# Mutational analysis of a nanobody against cytochrome b5

The target was cytochrome b5 from Schizophora.

Target sequence: MSKEISLAEVKKHNKSEDLWVVIEDKVYDLTKFLHEHPGGEDSLISVAGRNGTREFVDVGHSQEAREIMKKFLIGNLAASDIKKPSVGGGK

Starting nanobody, numbered sequentially rather than by an antibody scheme: DVQLVESGGGLVQPGGSLRLSCAASGRTFSISLMGWFRQAPGKEREFVVAISRAGVTFDAVSLEGRFTISRDNAKNTVYLQINSLRPEDTAVYYCASTNPVDLDTLLRPEGYDYWGQGTLVTVSS

All structures and binding effects described here were predicted by computation, and none was measured.

## 1. D104S

Adding D104S to the starting nanobody, the initial template, was predicted to weaken binding. Asp104, in CDR3, had formed hydrogen bonds with His61 and Ser62 in a target loop, including the Ser62 backbone. The mutant could not be placed confidently, but a shorter, neutral serine probably could not replace the carboxylate as an acceptor.

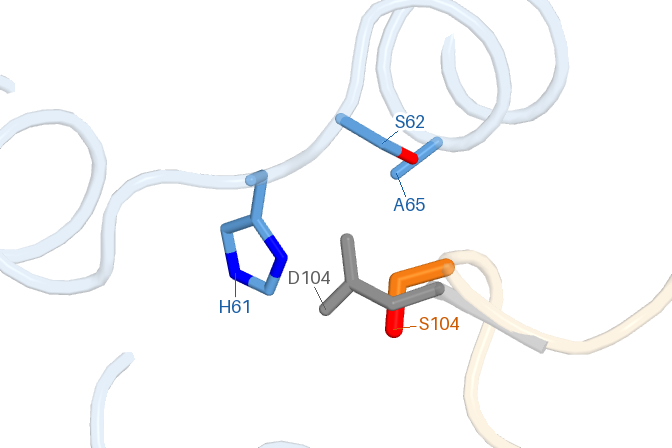
D104S overlaid on the template's pose near target His61, Ser62 and Ala65, with the old side chain gray, the new one orange and target residues blue. Here and below, any dashes link polar atoms that lie close in one sampled model; only those that persist from model to model count as bonds in the text.

## 2. N99A

Compared with the template, N99A was computed to bind less well. Asn99, in CDR3, had only grazed target Glu36, and the mutant gave no reliable complex, so the contacts did not explain the loss. The asparagine may have helped to shape its own loop.

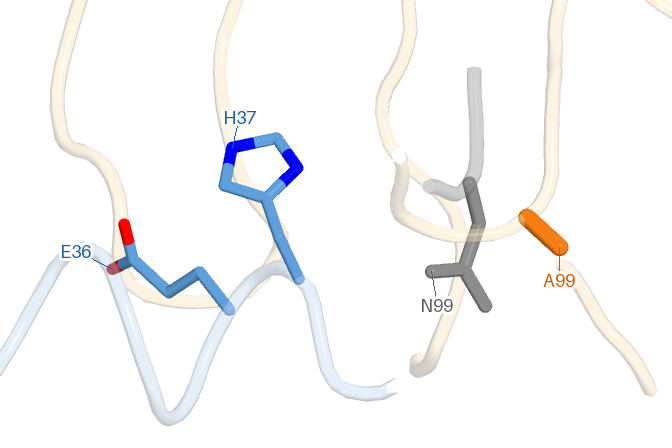
N99A beside target Glu36 and His37.

## 3. R108V

R108V, when placed in the template, shifted predicted binding unfavorably. Arg108, in CDR3, had made only marginal contact with target Glu64, and the mutant's position was uncertain. A short, nonpolar valine may have forfeited a longer-range attraction to that acidic residue.

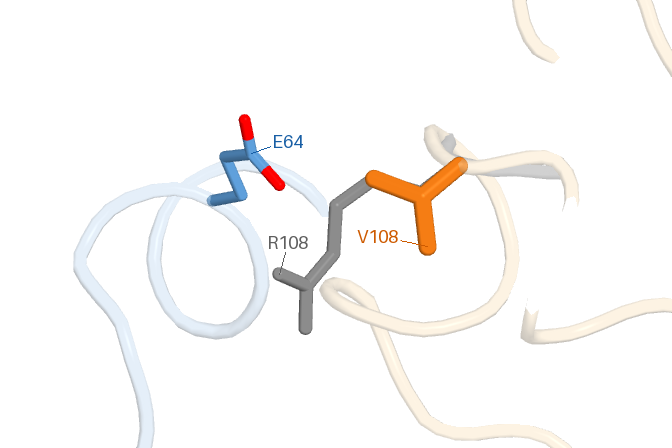
R108V overlaid on the template's pose near target Glu64.

## 4. D104F

The nanobody bearing D104F underperformed the template in the prediction. Phenylalanine had no side-chain group able to reproduce the hydrogen bonds from Asp104 to target His61 and Ser62. No dependable structure emerged, but hydrophobic bulk appeared a poor substitute for those polar contacts.

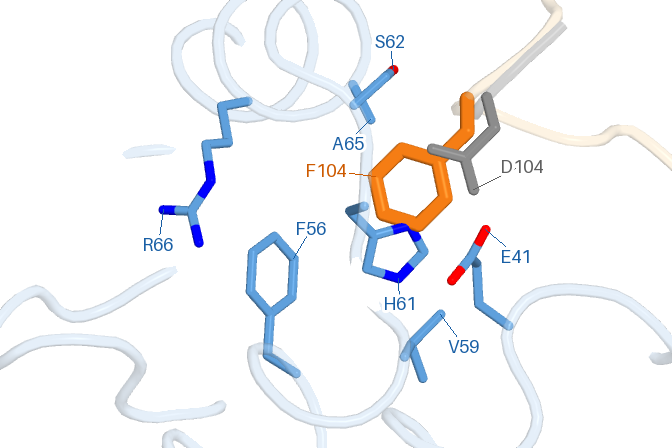
D104F overlaid on the template's pose among target residues including Glu41, Phe56, His61 and Ser62.

## 5. S32A/S52L/V56I

With S32A/S52L/V56I in place, the nanobody was predicted to fall behind the template. Ser32 in CDR1 and Ser52 in CDR2 had hydrogen-bonded to the backbone and side chain of target Glu36, respectively, while Val56 in CDR2 lay against target Phe72. Removing both hydroxyls may have been costly, but the mutant had no clear binding mode and no single mutation could be blamed.

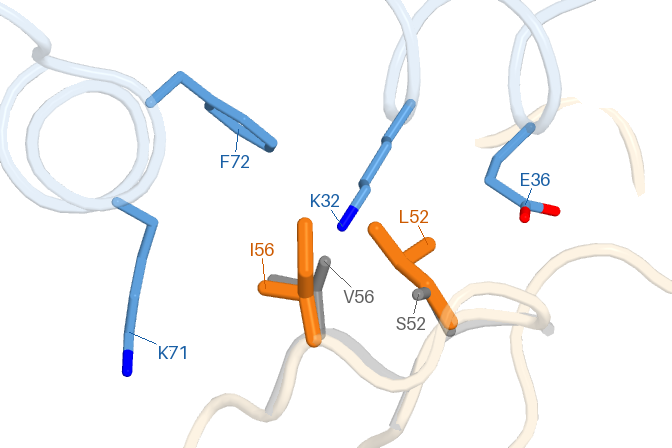
V56I and S52L with target Lys32, Glu36, Lys71 and Phe72.

## 6. D104Y

Introducing D104Y was expected to loosen binding. The mutant could not be positioned reliably, but the tyrosine hydroxyl, at the end of a large ring, seemed unlikely to restore the bonds to target His61 and Ser62. Together with the serine and phenylalanine results, this suggested a preference for a compact carboxylate.

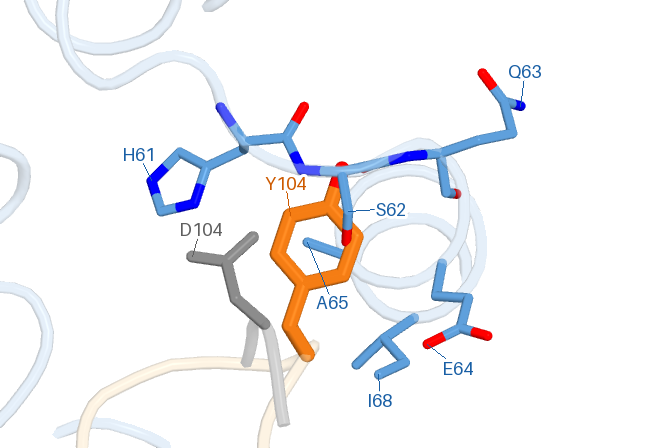
D104Y overlaid on the template's pose near target His61, Ser62, Glu64 and Ile68.

## 7. S52A/R53Y/L106F

Against the template, S52A/R53Y/L106F gave poorer predicted binding. In CDR2, the Ser52 side chain and Arg53 backbone had hydrogen-bonded to target Glu36, while Leu106 in CDR3 rested on target Ile68. The lost hydroxyl, the lost positive charge or the added rings could each have contributed, and no trustworthy complex was available to distinguish them.

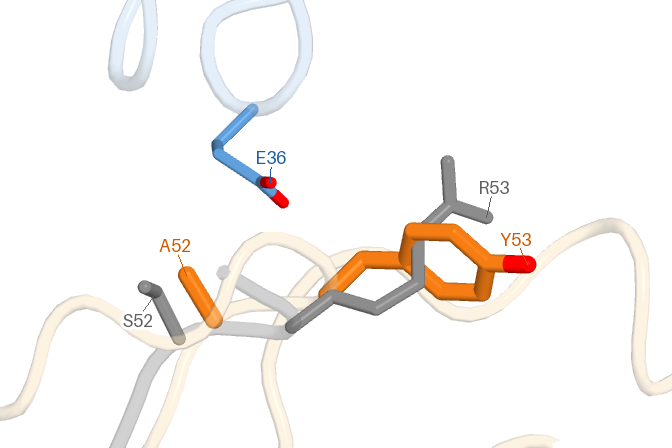
R53Y and S52A beside target Glu36.

## 8. A54S/P100Y/R108H

A54S/P100Y/R108H shifted predicted binding favorably, and this mutant became the template. In CDR2, Ser54 kept the alanine's contacts with target Lys32 and Glu36, adding a hydrogen bond to the Lys32 backbone and packing against Glu36. In CDR3, Tyr100 lay on target Gly40, whereas proline had contacted target His37. His108 packed against and hydrogen-bonded to target Glu64, which arginine had scarcely reached.

Elsewhere, binder Ser32 gained a hydrogen bond and packing with target His37, binder Phe58 reached target Phe33, and binder Ser52 lost its bond to target Glu36. Better-placed polar groups and a ring lying over exposed glycine backbone were plausible benefits, although no mutation was tested alone.

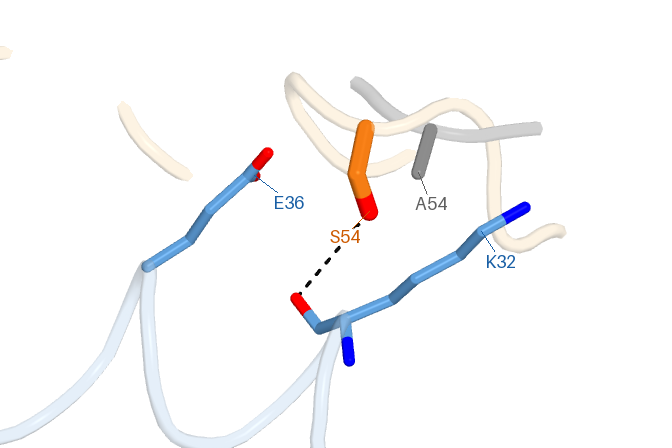
A54S with target Lys32 and Glu36.

## 9. L33P

The mutant bearing L33P fell far below the new template in predicted binding. Leu33, in CDR1, had only brushed target His37, too little to explain so large a loss, and the mutant's placement was unresolved. Proline, with its restricted backbone and missing amide hydrogen, may have distorted the loop.

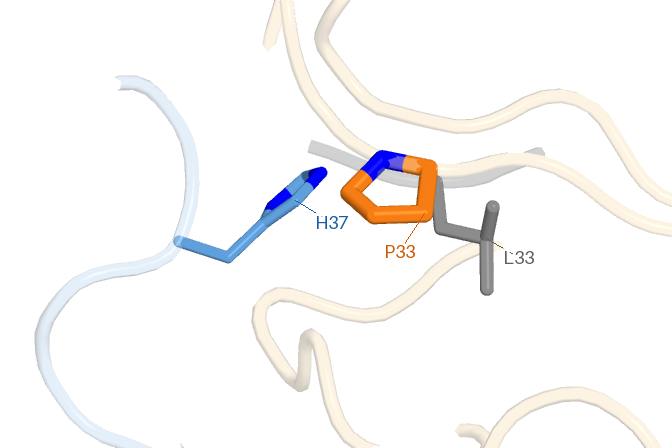
L33P overlaid on the template's pose near target His37.

## 10. S32G/R53K/L107N

With S32G/R53K/L107N in place, modelled binding was much weaker than the template's. Binder Ser32 had hydrogen-bonded to target Glu36 and His37, Arg53 had leaned on target Glu36, and Leu107 in CDR3 had covered target Glu64 and Ile68. No convincing complex was obtained. Losing the hydroxyl and putting a polar amide against isoleucine were both plausible, but inseparable, causes.

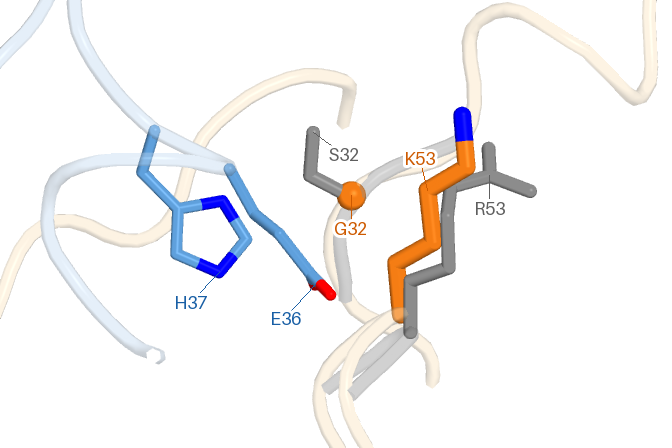
S32G and R53K overlaid on the template's pose near target Glu36 and His37.

## 11. S32D/V56A/L106Y

Adding S32D/V56A/L106Y was predicted to weaken binding greatly. The mutant's orientation was uncertain, but in the template's arrangement Asp32 would have brought a negative charge near target Glu36, where serine had made a hydrogen bond. Ala56 would have offered target Phe72 less surface, and Tyr106 might have crowded target Ile68. Their individual shares remained unknown.

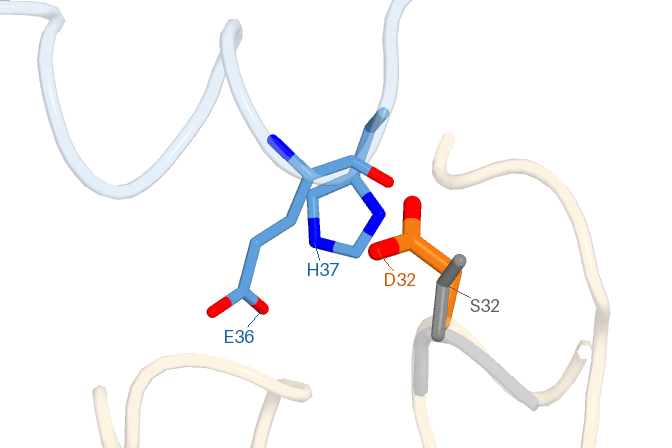
S32D overlaid on the template's pose near target Glu36 and His37.

## 12. L106Y

Tested alone against the template, L106Y was computed to be far worse. Leu106 had packed against Ile68 on a target helix, and the tyrosine mutant found no well-defined position. This mutation could thus have sufficed for the preceding loss, perhaps because a rigid, polar-tipped ring fitted poorly in a space suited to leucine.

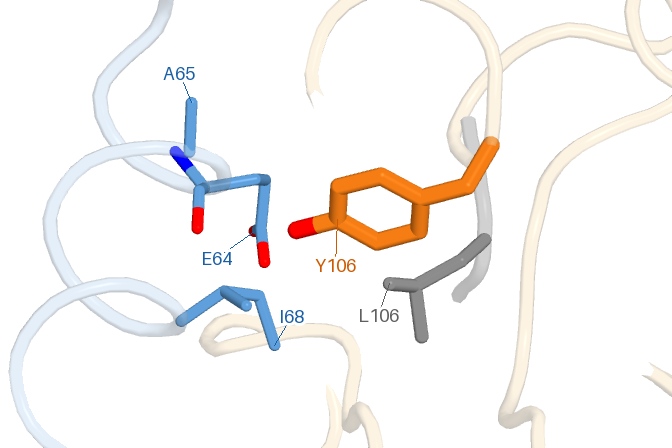
L106Y with target Glu64, Ala65 and Ile68.

## 13. T57S/V101T/L103W

T57S/V101T/L103W, when placed in the template, sharply reduced predicted binding. In CDR3, Leu103 had nestled among target Phe33, Glu41, Ala65, Ile68 and Met69, and Val101 had contacted target Phe33 and His37. Thr57, in CDR2, had bonded to target Lys71 through its backbone, as serine also could. An oversized tryptophan or a polar Thr101 seemed likelier causes, though neither a reliable structure nor single mutants confirmed this.

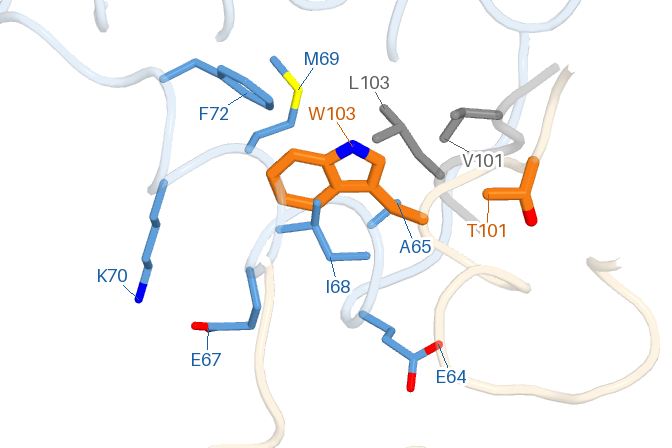
L103W and V101T overlaid on the template's pose near target Ala65, Ile68, Met69 and Phe72.

## 14. S52D/D104P/L106F

The nanobody bearing S52D/D104P/L106F was predicted to underperform the template by a wide margin. Ser52 had lightly touched target His37, and aspartate there might have repelled neighboring Glu36. Pro104 removed the carboxylate that bonded to target His61 and Ser62, while Phe106 put a ring where leucine had met target Ile68. With the binding geometry undetermined, all three remained suspects.

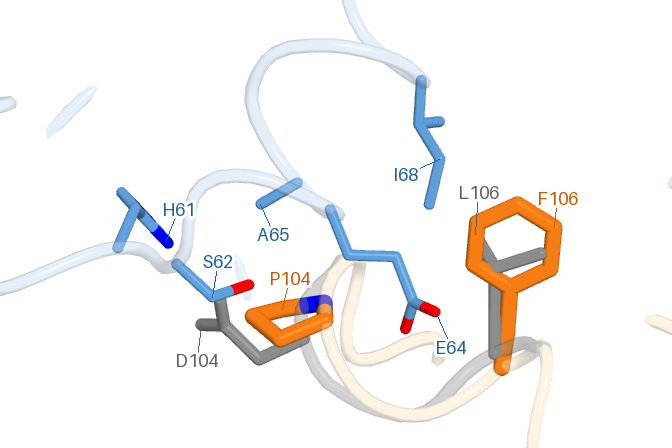
D104P and L106F overlaid on the template's pose near target His61, Ser62 and Ile68.

## 15. S52L

With S52L in place, the nanobody far outperformed the template in predicted binding and replaced it. Ser52, no longer bonded to target Glu36, had made only glancing contact with target His37, whereas Leu52 packed against target Phe33. Covering this aromatic surface apparently outweighed the loss of hydrogen bonds from binder Ser32 to target His37 and from the Ser54 backbone to target Glu36, and of Val101 packing on target His37.

S52L had also appeared in the weaker mutant 5, where its companion mutations or the earlier template presumably masked any benefit.

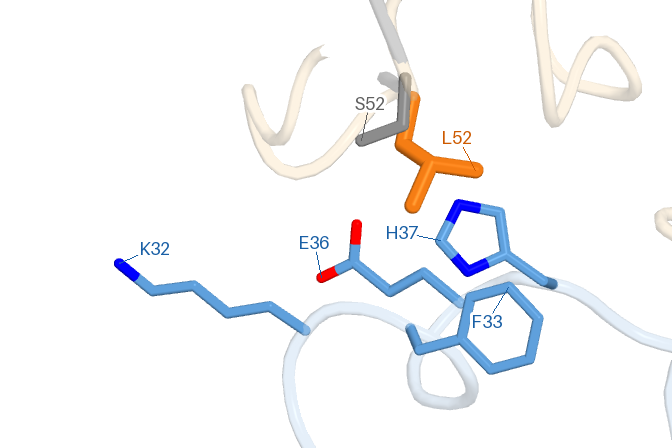
S52L with target Lys32, Phe33, Glu36 and His37.

## 16. V56H

Adding V56H to this template was expected to make binding much weaker. Val56 had lain against target Lys32 and Phe72. The mutant yielded no credible arrangement, but a larger, more polar imidazole probably suited the lysine's aliphatic stem and the phenyl ring less well than valine did.

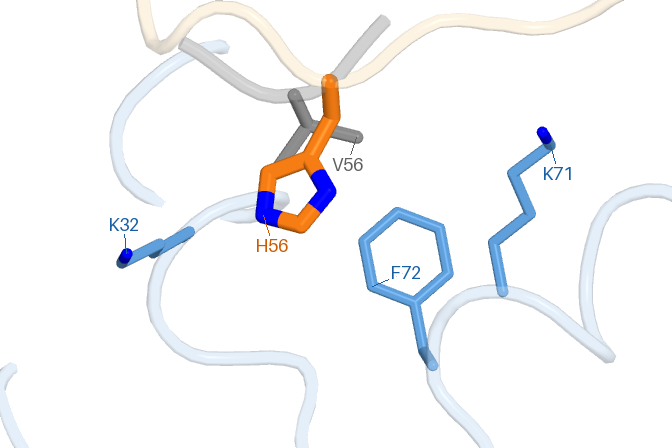
V56H with target Lys32, Lys71 and Phe72.

## 17. D102L

Relative to the template, D102L improved computed binding and was carried forward. Asp102, in CDR3, had held a negative charge close to target Glu41, whereas Leu102 packed against target Gly40 and Glu41, probably exchanging repulsion for useful contact. Binder Leu106 also reached target Phe33, although binder Asp104 now lay near the like charge of target Glu41.

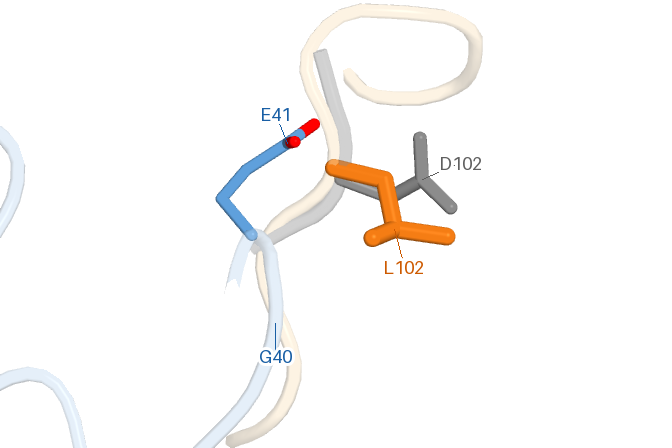
D102L beside target Gly40 and Glu41.

## 18. L106Y

L106Y, when placed in the updated template, lowered predicted binding steeply. Leu106 had by then contacted both Phe33 and Ile68 of the target, and the mutant could not be modelled with confidence. A large loss in two templates strengthened the inference that this hydrophobic site accommodated tyrosine poorly.

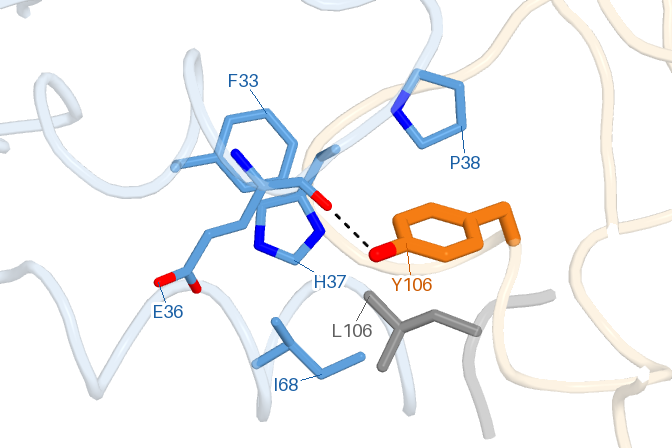
L106Y with target Phe33, Glu36, His37, Pro38 and Ile68.

## The final design and the target's preferences

The best design carried S52L/A54S/P100Y/D102L/R108H. It was predicted to bind far better than the starting nanobody, and its interface was modelled with moderate confidence.

Final sequence: DVQLVESGGGLVQPGGSLRLSCAASGRTFSISLMGWFRQAPGKEREFVVAILRSGVTFDAVSLEGRFTISRDNAKNTVYLQINSLRPEDTAVYYCASTNYVLLDTLLHPEGYDYWGQGTLVTVSS

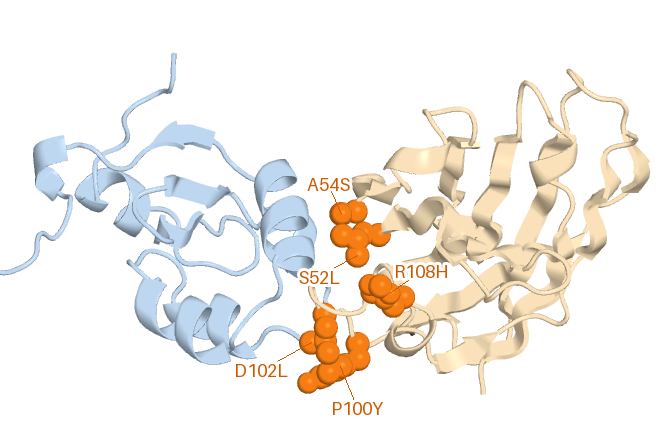
The final complex, with the target pale blue, the nanobody pale orange and side chains that differ from the start as orange spheres.

The predictions favored a hydrophobic center, built from CDR2 and CDR3, over target Phe33, Ile68 and Phe72. It comprised binder leucines at 52, 103, 106 and 107, valines at 56 and 101, and Phe58. Beside target Gly40 and Glu41, leucine was preferred to aspartate at binder position 102. Single mutants supported the choices at 52, 56, 102 and 106, while the others rested on contacts or combined mutations.

Around this center, the predictions favored compact polar groups, most clearly binder Asp104 against target His61 and Ser62, while the Thr57 backbone bonded to target Lys71. Binder Ser54, Tyr100 and His108, facing target Lys32, Gly40 and Glu64 respectively, were supported only as a set.

The predictions argued against tyrosine at binder position 106, histidine at 56, and serine or aromatic rings at 104. They also disfavored proline at 33, alanine at 99 and valine at 108, even though the residues these replaced had hardly contacted the target.